A binder for this site on the DUF1540 domain-containing protein from Clostridium has to cover a chemically mixed surface. Loops present methionine, leucine and proline side chains among acidic groups and exposed backbone, while the neighbouring strands add polar amides. The problem is to bury the greasy parts without leaving polar groups cut off from both water and a partner. All structures and binding effects here are computed, and none is measured.

Target sequence: MPNLMCNVTTCGHNKNSLCCKDGIQVGGSQAFVSETTCCESFIEKTKEFLNSAEEPKAAMPVNCEAVNCVYNELGMCGAESISIAGGPVSSVSKTECNTFVPKF

Starting binder, an 80-residue minibinder: SPYAEELGMSEAEHRELYERLRRIIKKLLEYYGIKTEKELEEFIAKGGEIIIRNYKNLLKYFSEEEVERAFREALEEINQ

Backbone model:
């Protein structure tokens, strides 16, 4: 299970650069660069999330549609660690997996 | 296997891919604390999104029977 860091501070699941989910979905079935991947588990932070008792997790299963990534193993991420990037964005399309590496 | 030919791989390569699948499934089941078929069914009923999404993607490489067998075999290994 990869360690997961996330700088998408506008995501409701983000706490202290970690994710509170127990698994995430990474999109980008046609991706050849990291910018065309995304975290499909992104949800914009609302008042509801501020009242959440969710606990951040250091590692979790990562499903990944980016089959062109060297770390993709039968739709699961086999990397030791990954970084979800995008900063304070308001949409899924502005997030990305910054660890993506294309196959030849 | 018809999937080996469609994917452009030998039967030996496809068998090795199946063994990797079993190891991946075992890790997923261990992460979620799933030890029995009943627990797996309960997890899916509660919206076990990761396992459901993984199952759908695996059908690109394996038959439904092969995937279901891999889940059963992984559970058996966990209970050893």

The binder meets the target mainly through helix 2, which carries L17, I24, L28, Y31 and Y32, and helix 4, which carries I50, R53, N54 and Y61. Each round makes one swap in the running best, beginning with this starting design.

Round 1. Once R53->N is adopted, the binder is predicted to hold the target more tightly. On helix 4, the arginine lies against target Q25 and forms salt bridges with target E40 and E65. Asparagine gives these up for a hydrogen bond to Q25, and binder L58 comes into contact with target L74. Exposed salt bridges may be worth less here than a short, well-placed amide with little flexibility to lose. The swap is carried forward.

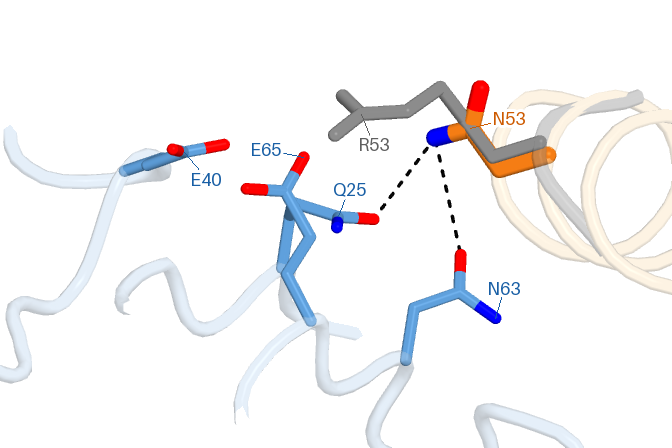
R53->N, with the old side chain in gray, the new one in orange, and target Q25, E40, N63 and E65 in blue. Dashes in these pictures mark polar contacts in a single prediction; the discussion ignores those that don't recur across predictions.

Round 2. For Y31->L, predicted binding is far lower. The helix 2 tyrosine nestles among target M1, D22, M60 and P61 and hydrogen-bonds to the backbone of target A59. With leucine, the binder has no reliable placement on the target. Leucine is greasy but lacks the reach, flat ring and hydroxyl, so hydrophobicity alone seems insufficient. Y31 stays.

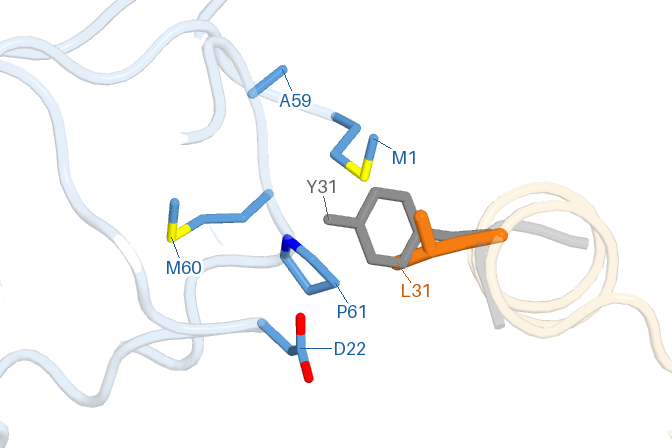
Y31->L among target M1, D22, A59, M60 and P61.

Round 3. Were the binder to take on I50->S, the expected result would be a large loss of binding. In the running best, this helix 4 isoleucine covers target G23, I24, P61 and N63, where loop meets strand. The serine variant yields no convincing complex, plausibly because a small polar side chain leaves that surface uncovered. I50 is kept.

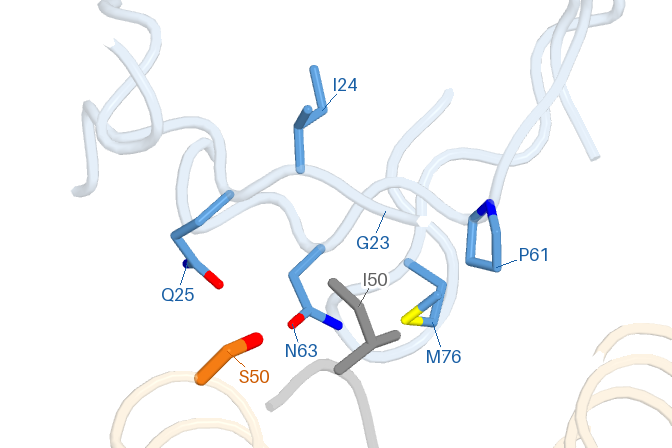
I50->S laid onto the earlier design's pose, near target G23, I24, P61 and N63.

Round 4. If K27->L is introduced, the computed verdict is severe impairment. The lysine, on helix 2, only grazes target M1, yet the leucine variant cannot be placed with any certainty. So slight a contact does not explain so large an effect. The swap is dropped.

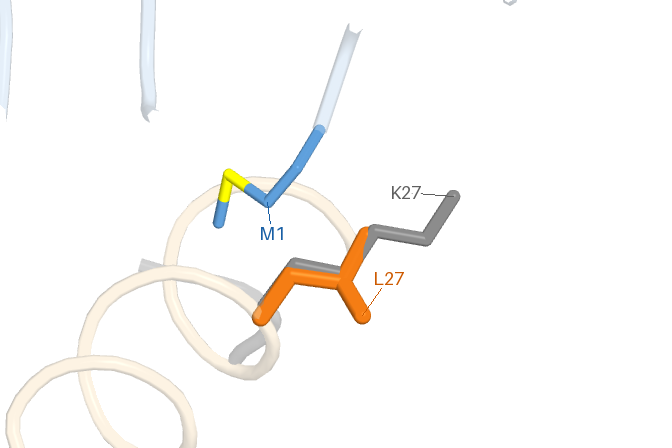
K27->L overlaid on the earlier design's pose, beside target M1.

Round 5. The predicted effect of N53->E is a sharp reduction in target engagement relative to the running best. The asparagine hydrogen-bonds to target Q25, whereas glutamate leaves the binding arrangement unresolved. A carboxylate cannot donate a hydrogen bond, and it may be repelled by target E40 and E65, which the original arginine could reach. N53 remains.

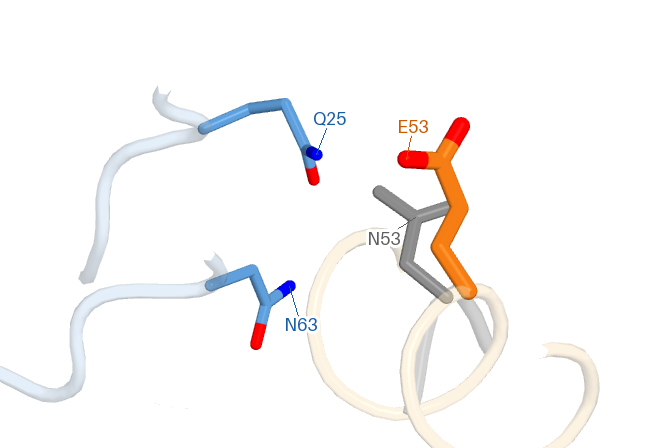
N53->E next to target Q25 and N63.

Round 6. For Y32->K, the model expects binding to fall steeply. This helix 2 tyrosine rests on target D22 and P61 and hydrogen-bonds to the D22 backbone. No dependable complex emerges with lysine. Although its charge complements aspartate, that apparently cannot replace a ring against proline and a bond to the main chain. Y32 stays.

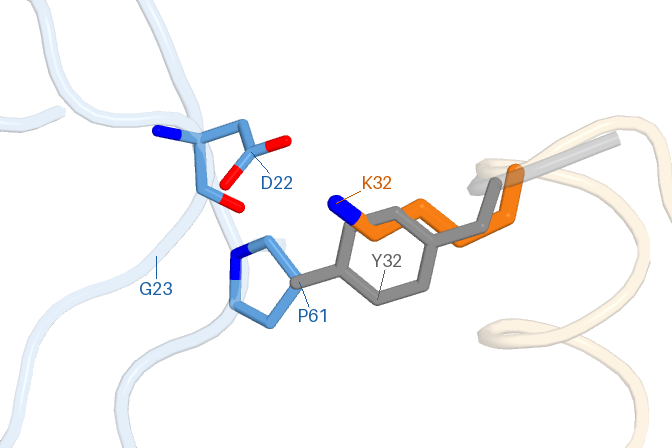
Y32->K superimposed on the earlier design's pose, with target D22, G23 and P61.

Round 7. With K27->V adopted, the binder is predicted to hold the target far more loosely. The lysine's glancing touch on target M1 gives way to an uncertain placement of the whole binder. Valine is a poor helix former, but helix-friendly leucine also fares badly, so neither that property nor the contacts account for both results. K27 is retained.

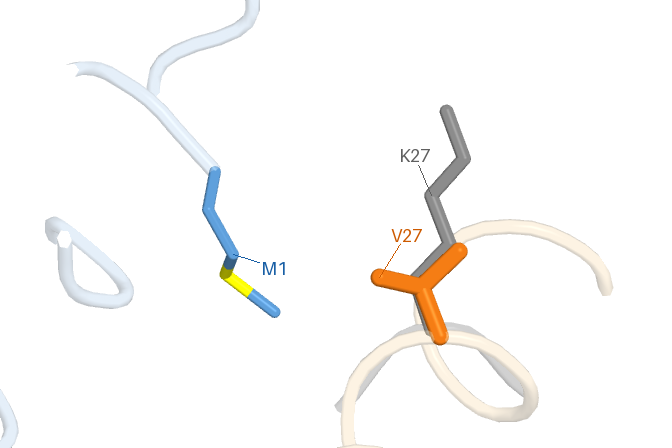
K27->V laid onto the earlier design's pose, near target M1.

Round 8. For I24->Y, computed binding is much lower. Binder I24, on helix 2, fits against target E73, L74 and M76, and the tyrosine variant finds no well-defined fit. A long, rigid ring may be too bulky for the space between the helix and this target loop. The isoleucine stays.

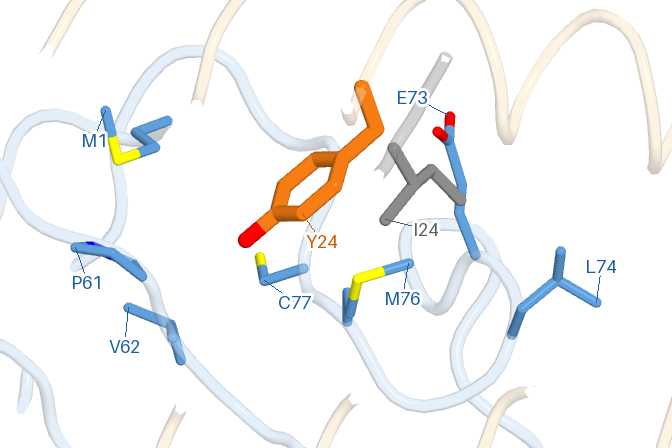
Binder I24->Y with the surrounding target residues, including M1, P61, E73, L74 and M76.

Round 9. Were the binder to take on Y31->R, a heavy loss of binding would be expected. The tyrosine's contacts with target M1, D22, M60 and P61 and its bond to the target A59 backbone have no trustworthy counterpart in the variant. Arginine offers length and hydrogen bonding, and leucine offers hydrophobicity, but the position seems to need these combined, as they are in tyrosine. Y31 is kept.

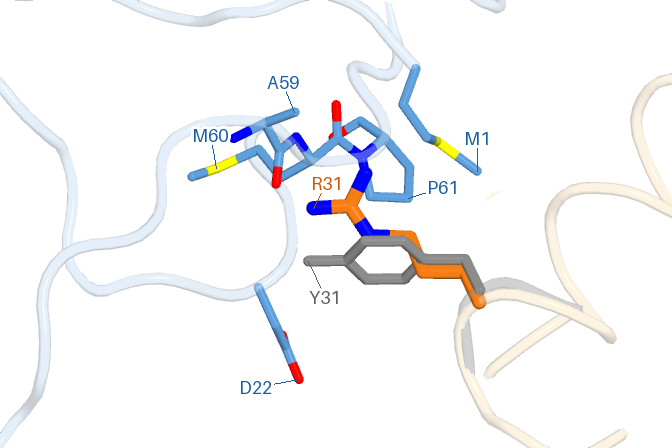
Y31->R overlaid on the earlier design's pose, among target M1, D22, A59, M60 and P61.

Round 10. If Y61->I is introduced, the predicted verdict is major impairment. The helix 4 tyrosine leans on target L74, and with isoleucine the binder's position becomes uncertain. A shorter, branched side chain probably cannot cover that leucine as a broad ring does. The running best is unchanged.

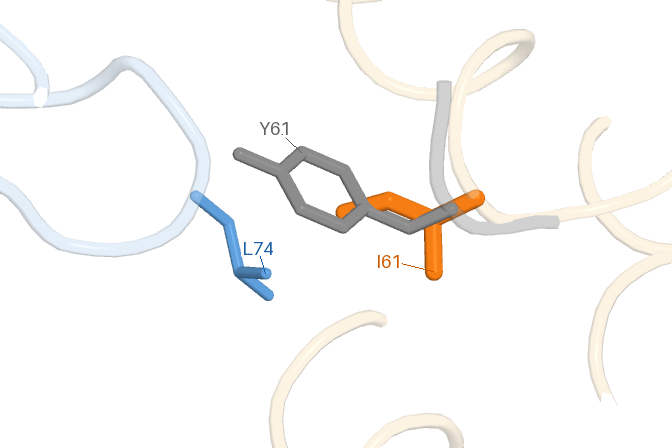
Y61->I beside target L74.

Round 11. The modelled effect of F62->H is greatly reduced engagement compared with the running best. Binder F62 sits in the loop after helix 4 and just brushes target L74, while the histidine variant has no clear bound arrangement. That marginal contact does little to explain the loss, although a more polar ring might disturb the binder's own packing. F62 stays.

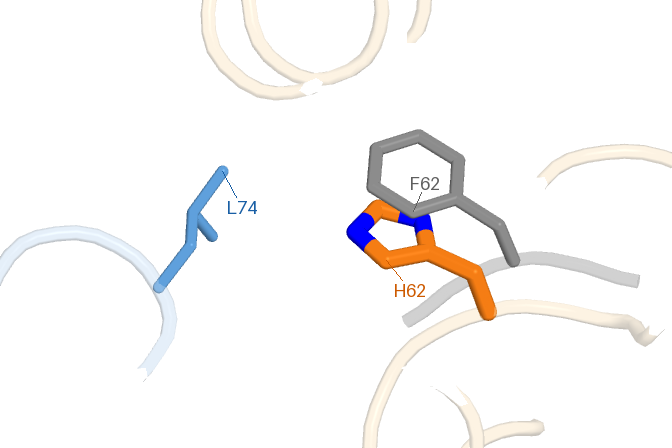
F62->H near target L74.

Round 12. For F62->L, the model expects binding to drop a long way. Again a faint contact with target L74 is exchanged for a complex too uncertain to interpret. Histidine keeps a ring and leucine keeps hydrophobicity, so the two rounds suggest that phenylalanine's size and nonpolar shape matter together. The swap is discarded.

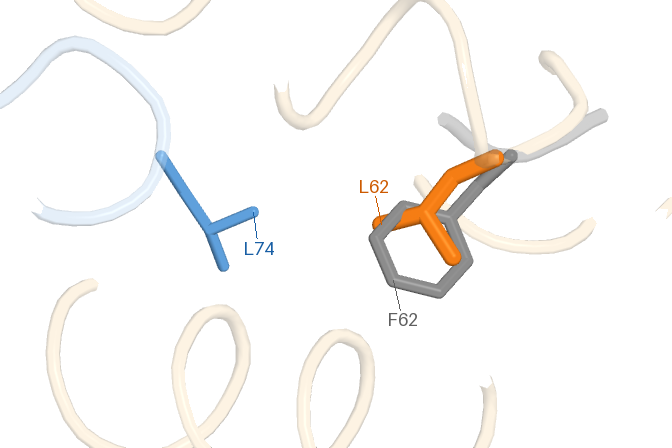
F62->L superimposed on the earlier design's pose, with target L74.

Round 13. Once N54->F is adopted, the binder is predicted to grip the target far more tightly. The helix 4 asparagine touches only target M76, whereas phenylalanine spans target L74 and M76. Elsewhere, binder R20 gains a salt bridge with target E73, and binder L21 meets target L74 as binder I24 loses touch with it. The likely benefit is that a broad nonpolar ring replaces an amide poorly suited to this greasy patch. F54 joins N53 in the running best.

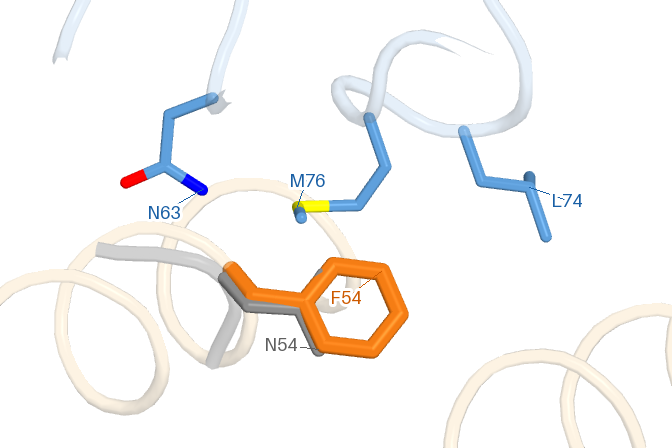
N54->F with target N63, L74 and M76.

Round 14. For I50->H, predicted binding is far lower. Histidine keeps contact with target G23 and I24, and the backbone hydrogen bond to target N63 survives. However, the isoleucine's packing against target P61 and N63 disappears, as does the salt bridge from binder R20 to target E73. Taken with serine, this suggests a need for a nonpolar side chain shaped to fill the space. I50 remains.

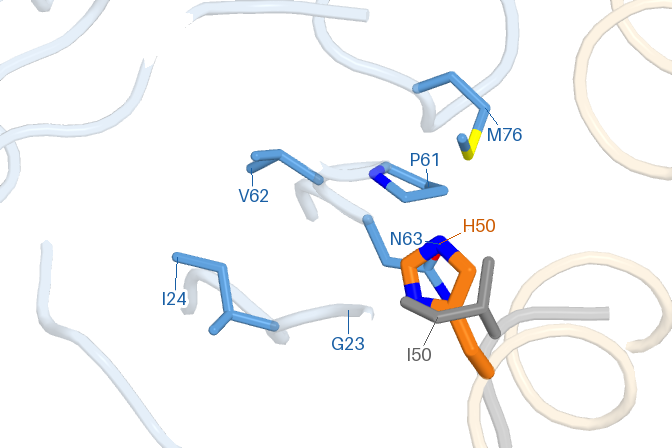
I50->H amid target G23, I24, P61 and N63.

Round 15. Were the binder to take on R20->N, little change in binding would be expected. On helix 2, the arginine's salt bridge with target E73 dwindles to a light touch from asparagine, and binder R23 pairs with E73 instead. Binder L21 loses target L74, and binder I50 loses target P61. The neighbouring arginine may compensate, or the exposed bridge may simply contribute little. The running best keeps R20.

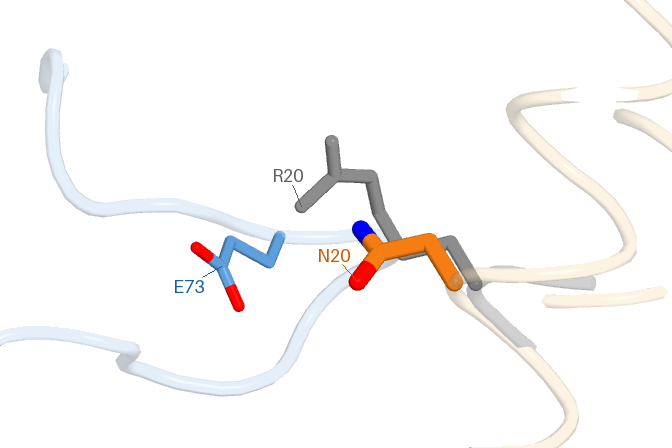
R20->N beside target E73.

Round 16. If F54->Q is introduced, the computed verdict is strong impairment. Glutamine still lies against target M76, but trades the ring's packing on target L74 for a hydrogen bond to that residue's backbone. Binder I24 regains target L74 and binder N57 meets target G75, while binder R20, L21 and I50 lose target E73, L74 and P61, respectively. Both amides tried here trail phenylalanine by a wide margin, suggesting that covering the leucine is worth more than bonding to its backbone. F54 stays.

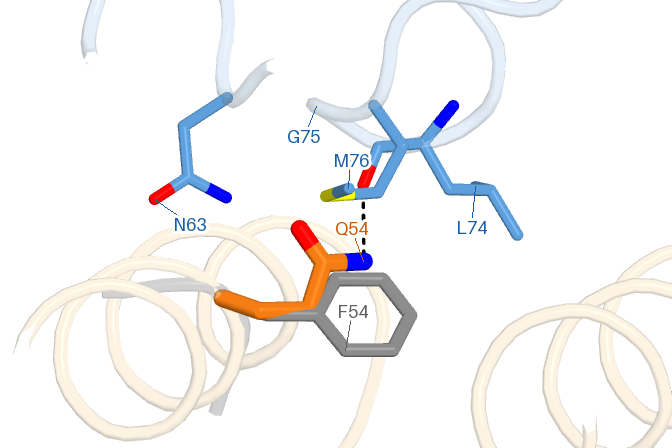
F54->Q with target N63, L74, G75 and M76.

Round 17. With K27->I, predicted target engagement is comparable to that of the running best. Isoleucine, like lysine, only skims target M1, and binder R20, L21 and L28 lose their contacts with target E73, L74 and M1, respectively. The contacts do not explain why isoleucine is tolerated when leucine and valine are not. F54, absent in those rounds, may make the interface more forgiving, but no variant tests this directly. The swap is not carried forward.

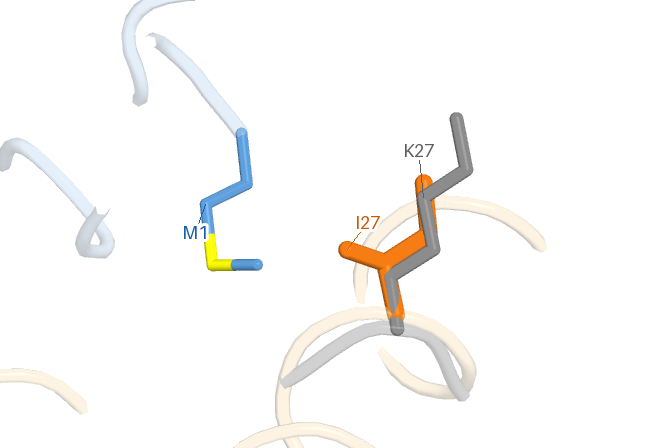
K27->I next to target M1.

The best design overall carries R53->N/N54->F. It is predicted to bind far better than the start, and its interface is modelled with confidence.

Final sequence: SPYAEELGMSEAEHRELYERLRRIIKKLLEYYGIKTEKELEEFIAKGGEIIINFYKNLLKYFSEEEVERAFREALEEINQ

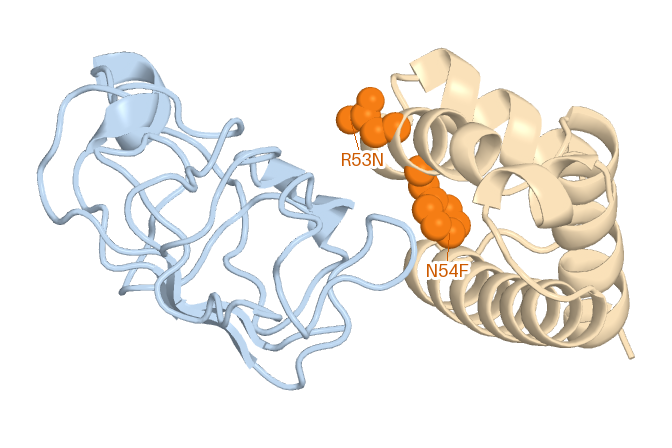
The whole final complex, with the target in pale blue, the binder in pale orange, and the side chains changed by R53->N/N54->F as orange spheres.

The predictions favor a binder that surrounds target L74 and M76 with nonpolar side chains. Phenylalanine at binder position 54 spans both, with binder L17, L21, L58, Y61 and F62 gathered around the leucine and binder I24 and L28 against the methionine. Around target P61, they favor isoleucine at binder position 50 and tyrosines at 31 and 32, whose rings pack while the residues hydrogen-bond to the target backbone at A59 and D22. At binder position 53, a neutral amide facing target Q25 does better than either charge tried, while the salt bridge from binder R20 appears replaceable.

On the binder, the predictions argue against amides at 54, polar side chains at 50, an acid at 53, a bulky ring at 24, and giving up the existing aromatics at 31, 32, 61 or 62. They also favor leaving lysine at 27, where hydrophobic replacements bring no gain and can cost a great deal.